Interviewer: The target is a DUF2845 domain-containing protein from Rhizobacter sp.: MRAPRGALLGAAALALAGTGALATAPADGHYDGTLCVTVAAAPASCGAAEVGLSADSLARVRVSDITFQLWLYPSRVSVVVMHGNMQIHEFESAYAWQGPSLQFADVAKNTRYEVRLGERKP

The starting binder is a nanobody, numbered sequentially like the target: EVQLVESGGGLVQTGGSLRLSCTASGSISSFDLIGWYRQVPGTQYELVAGITGSGRIDYEDSVKGRFTISRDNAKNTLYLQMNSLKPEDTGMYYCAGFWLRYLEYSWGQGTQVTVSS

How does it sit?

Designer: Every structure and binding outcome here is a computer prediction, not a measurement. The binder lies against a largely hydrophobic set of strands. Its L33, T52, D58 and F98 gather around target I66, H83, M86 and I88, helped by framework Y37 and L47. In CDR3, L100, R101 and L103 reach further nonpolar side chains, while D32 in CDR1 pairs with target K109.

Interviewer: Binder S54 has no steady contact, and Y105 hydrogen-bonds to target D65 and H83. Are S54→E and Y105→R tolerated?

Designer: Yes, predicted affinity is about unchanged, so the start remains the reference, our best design so far. E54 grazes target H89. R105 keeps a bond to H83 and forms a salt bridge with D65, perhaps offsetting the lost ring.

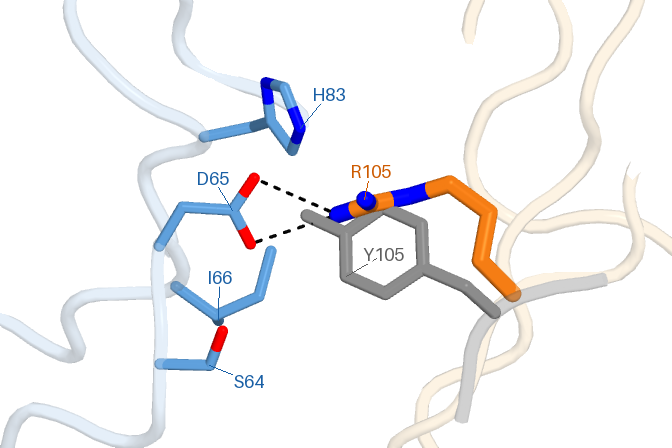
Y105→R beside target D65 and H83, with the old side chain gray, the new one orange and target residues blue. Here and below, any dashes link polar atoms that lie close in one sampled model; only those that persist from model to model count as bonds in the text.

Interviewer: R56 hydrogen-bonds to the backbone of target Q87, and L100 nestles against target F68, V81 and H89. After R56→G and L100→G, how well does it bind?

Designer: Probably far less well. No reliable pose emerges. Glycine plausibly leaves that hydrophobic patch unfilled and loosens the loops, though either substitution could be responsible.

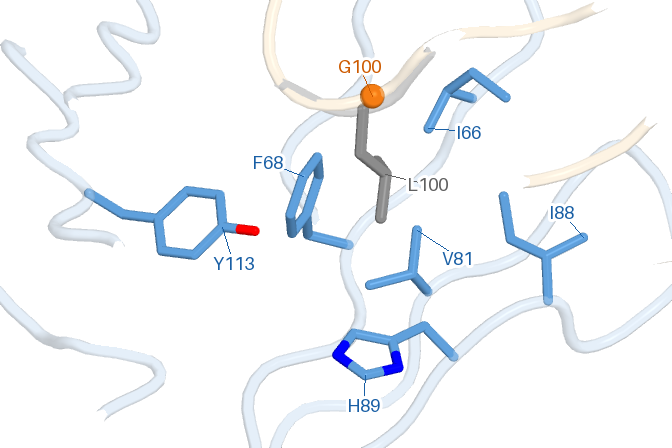
L100→G, overlaid on the earlier pose, with target F68, V81 and H89.

Interviewer: I57 brushes target M86, Y102 brushes target S45, and L103 rests on target L35, V37 and C46. What should I57→D, Y102→N and L103→Y do?

Designer: They are expected to diminish binding. D57 still brushes M86, N102 loses touch, and Y103 moves to target V63 and I66. Binder F98 gains target H83, but R56 loses its hydrogen bond. Tyrosine may be too bulky for leucine's niche.

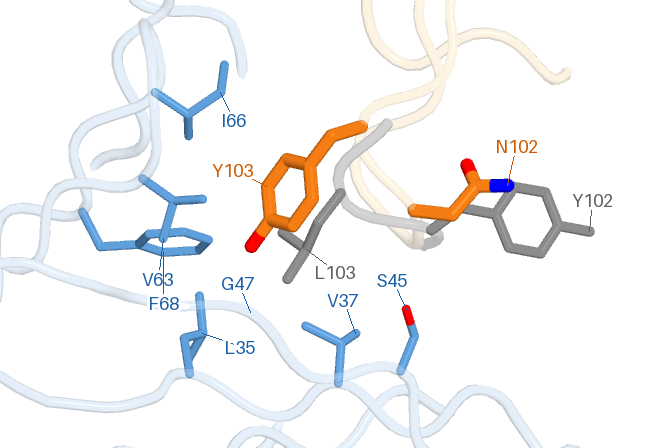
L103→Y and Y102→N near target L35, V37, S45, V63 and I66.

Interviewer: L33 lies against target H83, M86 and I88, G50 skims M86, and L100 occupies its patch. L33→Q, G50→A and L100→Y: good idea or bad?

Designer: Bad, with a steep predicted drop and no trustworthy pose. Polar glutamine may suit those greasy neighbors poorly, and either of the other substitutions could cause crowding.

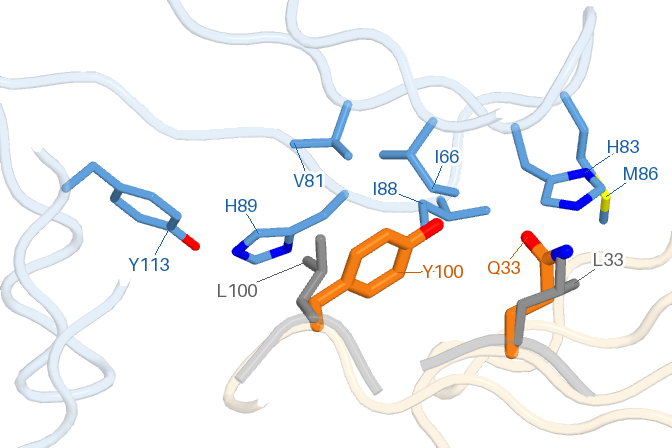
L100→Y and L33→Q, overlaid on the earlier pose, near target V81, H83, M86 and I88.

Interviewer: T52 leans on target I88, E104 has no lasting partner, and Y105 bonds to target D65 and H83. Are T52→S, E104→K and Y105→D an improvement or a regression?

Designer: A predicted improvement, and this becomes the reference. S52 only skims target M86, Q87 and I88, neither K104 nor D105 holds a contact, and R56 loses its hydrogen bond. The contacts don't explain the gain, but Y105 appears dispensable.

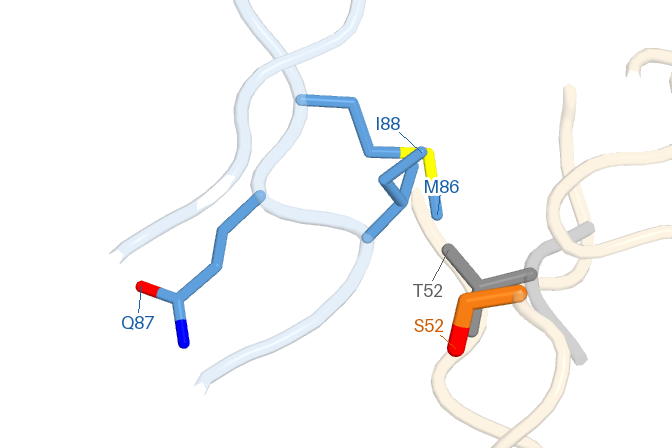
T52→S beside target M86, Q87 and I88.

Interviewer: R56 now grazes target M86 and Q87, while D58 rests on M86. How does a design with R56→G and D58→N compare?

Designer: It falls short of the reference in predicted affinity. G56 still grazes M86 and N58 still rests there, so added flexibility or altered charges may be the cost. The pose survives, hinting that L100→G contributed to the earlier collapse.

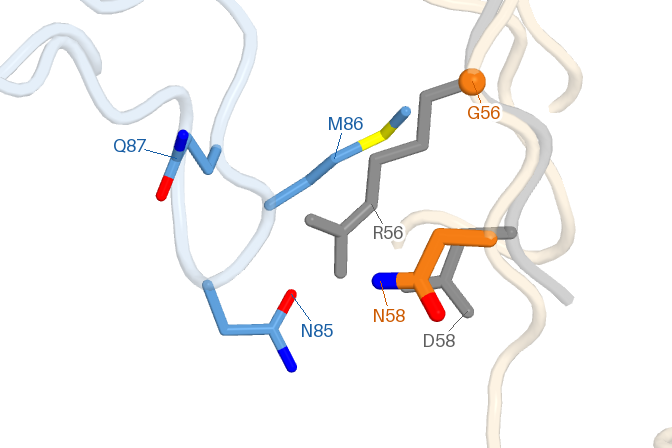
D58→N and R56→G near target M86 and Q87.

Interviewer: L33 meets target H83, M86 and I88, and F98 covers target I66 and H83. Are L33→V and F98→N tolerated?

Designer: No, predicted affinity falls. V33 keeps the same partners and binder L47 gains H83, but N98 retains only I66. Smaller side chains, one of them polar, probably cover this surface less well.

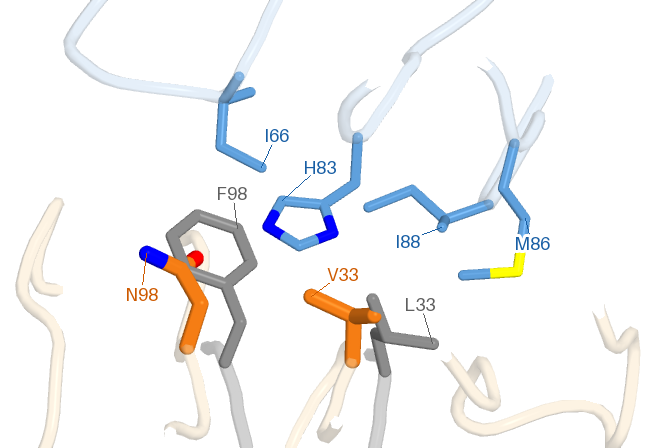
L33→V and F98→N against target I66, H83, M86 and I88.

Interviewer: R56 lightly touches target M86 and Q87, and L100 contacts target F68, V81 and H89. How well does it bind after R56→W and L100→I?

Designer: Probably about as well as before, so the reference stays. W56 settles on Q87, and I100 adds target I88 and Y113 to leucine's partners. Binder F98 loses target I66, so gains and losses may cancel.

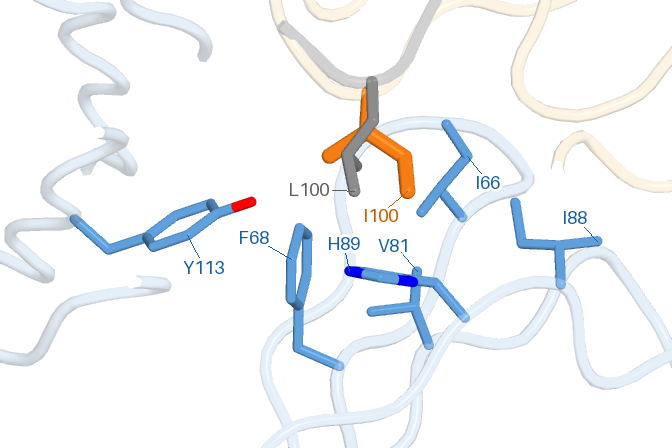
L100→I among target F68, V81, I88, H89 and Y113.

Interviewer: Y102 brushes target S45, and D105 has no steady partner. What is the effect of Y102→E and D105→E?

Designer: Binding is expected to weaken. E102 still brushes S45, E105 grazes target S64, and binder L100 gains target I88. Those contacts offer no clear explanation.

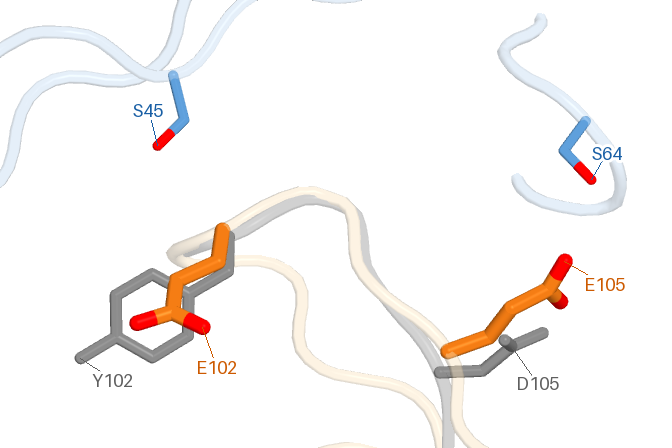
D105→E and Y102→E near target S45 and S64.

Interviewer: S52 skims target M86, Q87 and I88, and D58 sits against M86. Are S52→D and D58→S a good idea?

Designer: No, predicted binding drops sharply, leaving no dependable pose. A carboxylate beside nonpolar I88 may be costly to strip of water, and serine may offer M86 too little surface.

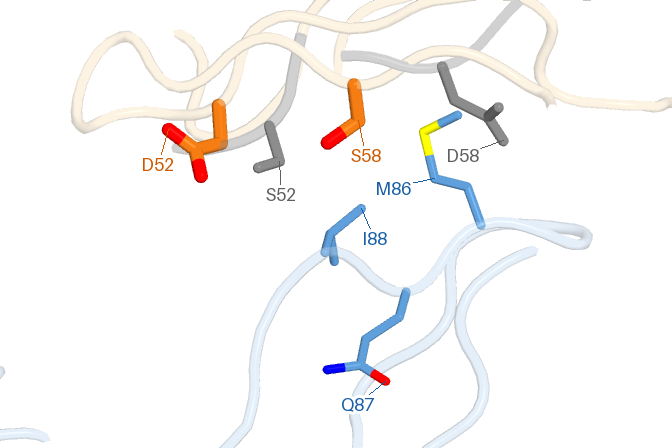
S52→D and D58→S near target M86, Q87 and I88.

Interviewer: I51 grazes target M86, D58 leans on it, and Y102 grazes target S45. Improvement or regression with I51→P, D58→E and Y102→V?

Designer: A large predicted regression, with the binder's placement uncertain. Proline lacks a backbone hydrogen-bond donor and could disrupt the strand entering CDR2, though the other substitutions may contribute.

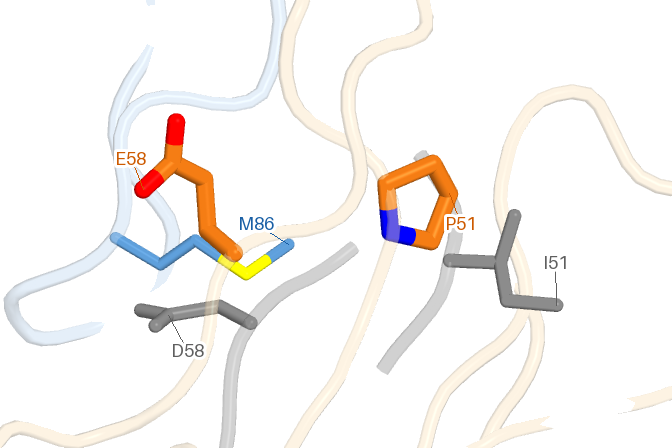
D58→E and I51→P near target M86.

Interviewer: S54 has no steady contact, and L100 lies on target F68, V81 and H89. How do S54→D and L100→I compare with the reference?

Designer: This design is predicted to outperform it and takes its place. I100 again adds target I88 and Y113, D54 brushes I88 and H89, and binder R56 gains a salt bridge with target E90. Branched isoleucine may fit the patch better, but it only broke even alongside W56, so it cannot take sole credit.

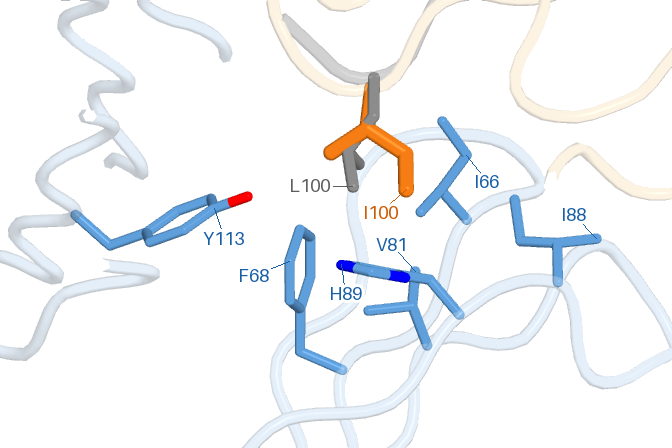
L100→I with target F68, V81, I88, H89 and Y113.

Interviewer: L33 contacts target H83, M86 and I88, and I51 just reaches M86. Are L33→V and I51→F tolerated?

Designer: No, much of the predicted affinity is lost. Both positions keep their partners, and binder L47 gains M86. However, binder D32, R56 and I100 lose target K109, Q87 and F68 respectively, and D105 nears the like-charged target D65. The altered bulk may shift the whole binder.

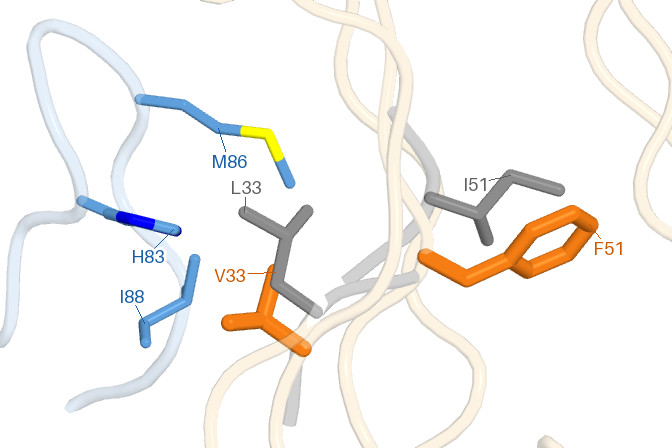
L33→V and I51→F beside target H83, M86 and I88.

Interviewer: S52 now rests on target I88, and R101 on target V39. How well does it bind after S52→R and R101→S?

Designer: Probably far less well. R52 meets M86 and I88, hydrogen-bonds to I88's backbone and forms a salt bridge with target E90. Yet S101 only skims V39 and its neighbors, and binder R56 loses target Q87. Losing arginine's long nonpolar stem at 101, or crowding at 52, may outweigh the new bonds.

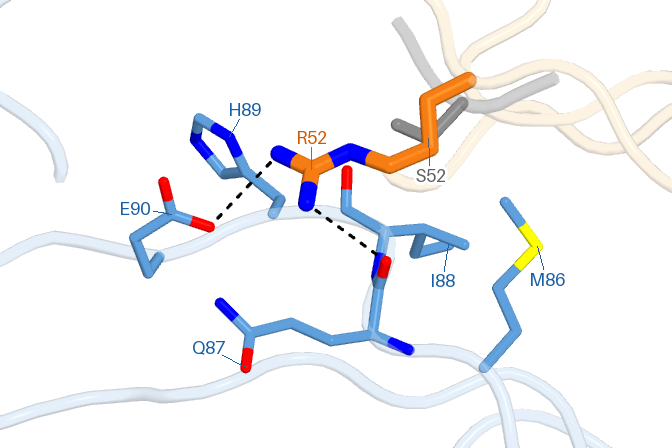
S52→R beside target M86, I88 and E90.

Interviewer: F98 lies against target H83, and R101 against target V39. What do you expect from F98→S and R101→W?

Designer: Greatly diminished predicted binding, with no credible pose. Serine gives up the aromatic surface, and rigid tryptophan may not fit where flexible arginine does.

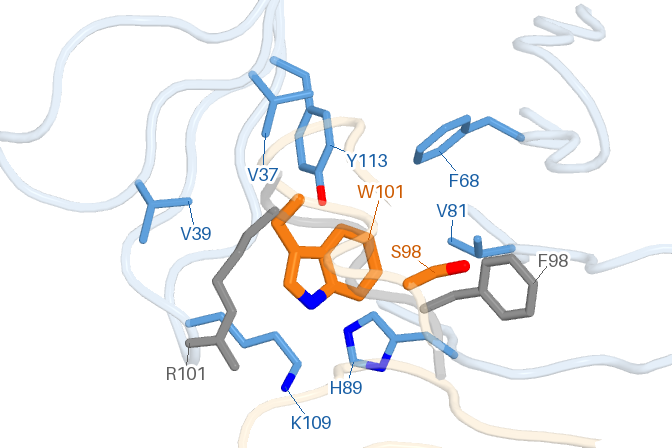
R101→W and F98→S near target V37, V39 and F68.

Interviewer: D54 brushes target I88 and H89, while F98 and R101 hold those same contacts. Good idea or bad: D54→L, F98→M and R101→L?

Designer: Bad. Predicted binding plunges and the pose is unresolved. Hydrophobicity alone seems insufficient, so shape or charge may matter at these positions.

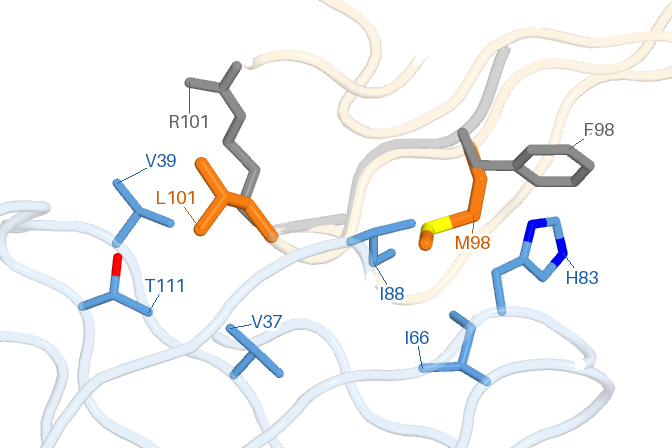
R101→L and F98→M near target V39, I66, H83 and I88.

Interviewer: Neither S30 nor W99 touches the target steadily. Are S30→T and W99→Y an improvement or a regression?

Designer: A predicted improvement, giving a new reference. Neither new residue makes steady contact, but binder F98 gains target I88, and R101 gains a backbone hydrogen bond with target S45. Binder Y37 stops leaning on target H83, and D105 approaches target D65. The effect may be indirect, through loop shape.

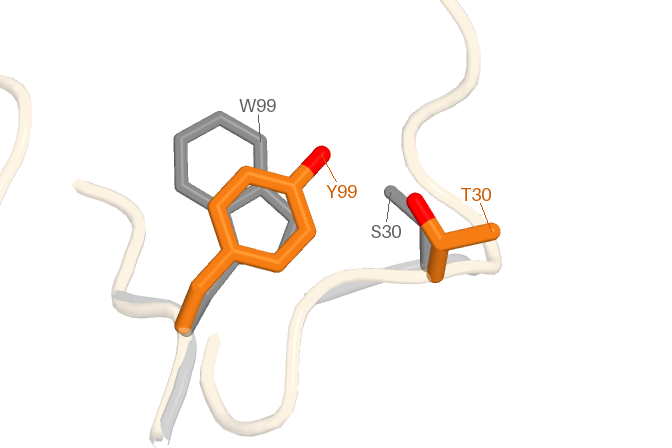
S30→T and W99→Y, with no target residue close enough to draw.

Interviewer: Which design is best overall?

Designer: That one, predicted to bind far better than the start, with a confidently modelled interface. It carries S30→T, T52→S, S54→D, W99→Y, L100→I, E104→K and Y105→D: EVQLVESGGGLVQTGGSLRLSCTASGSISTFDLIGWYRQVPGTQYELVAGISGDGRIDYEDSVKGRFTISRDNAKNTLYLQMNSLKPEDTGMYYCAGFYIRYLKDSWGQGTQVTVSS

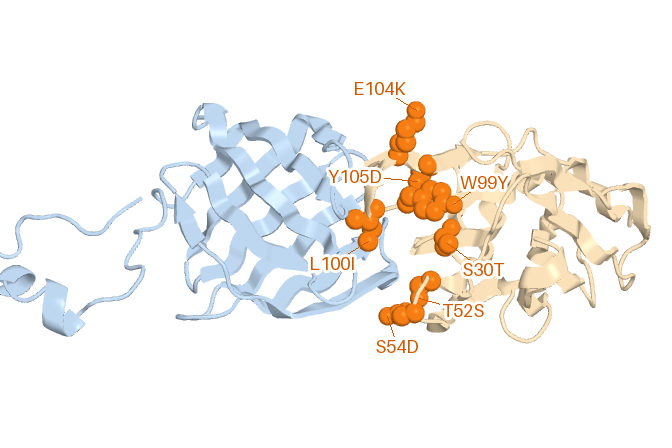
The whole final complex, with the target pale blue, the binder pale orange and side chains that differ from the start as orange spheres.

Interviewer: What does this target want from a binder?

Designer: The predictions favor well-fitted hydrophobic coverage. That means leucine at binder 33 against target H83, M86 and I88, and phenylalanine at 98 over I66, H83 and I88. Position 100 suits isoleucine or leucine against target F68, V81 and H89, and 103 suits leucine against L35, V37, C46 and V63.

Around that core, they favor binder D32 paired with target K109, R101 along target V39, a small neutral residue at 52, R56 on target Q87 and D58 on target M86. Position 105 is permissive: its aspartate ends up hydrogen-bonded to target H83 despite the nearby D65.

They disfavor shrinking the core side chains or making them polar, tyrosine at 100 or 103, charge at 52, and replacing I51 or R101. Every design combines substitutions, so these individual preferences remain inferences.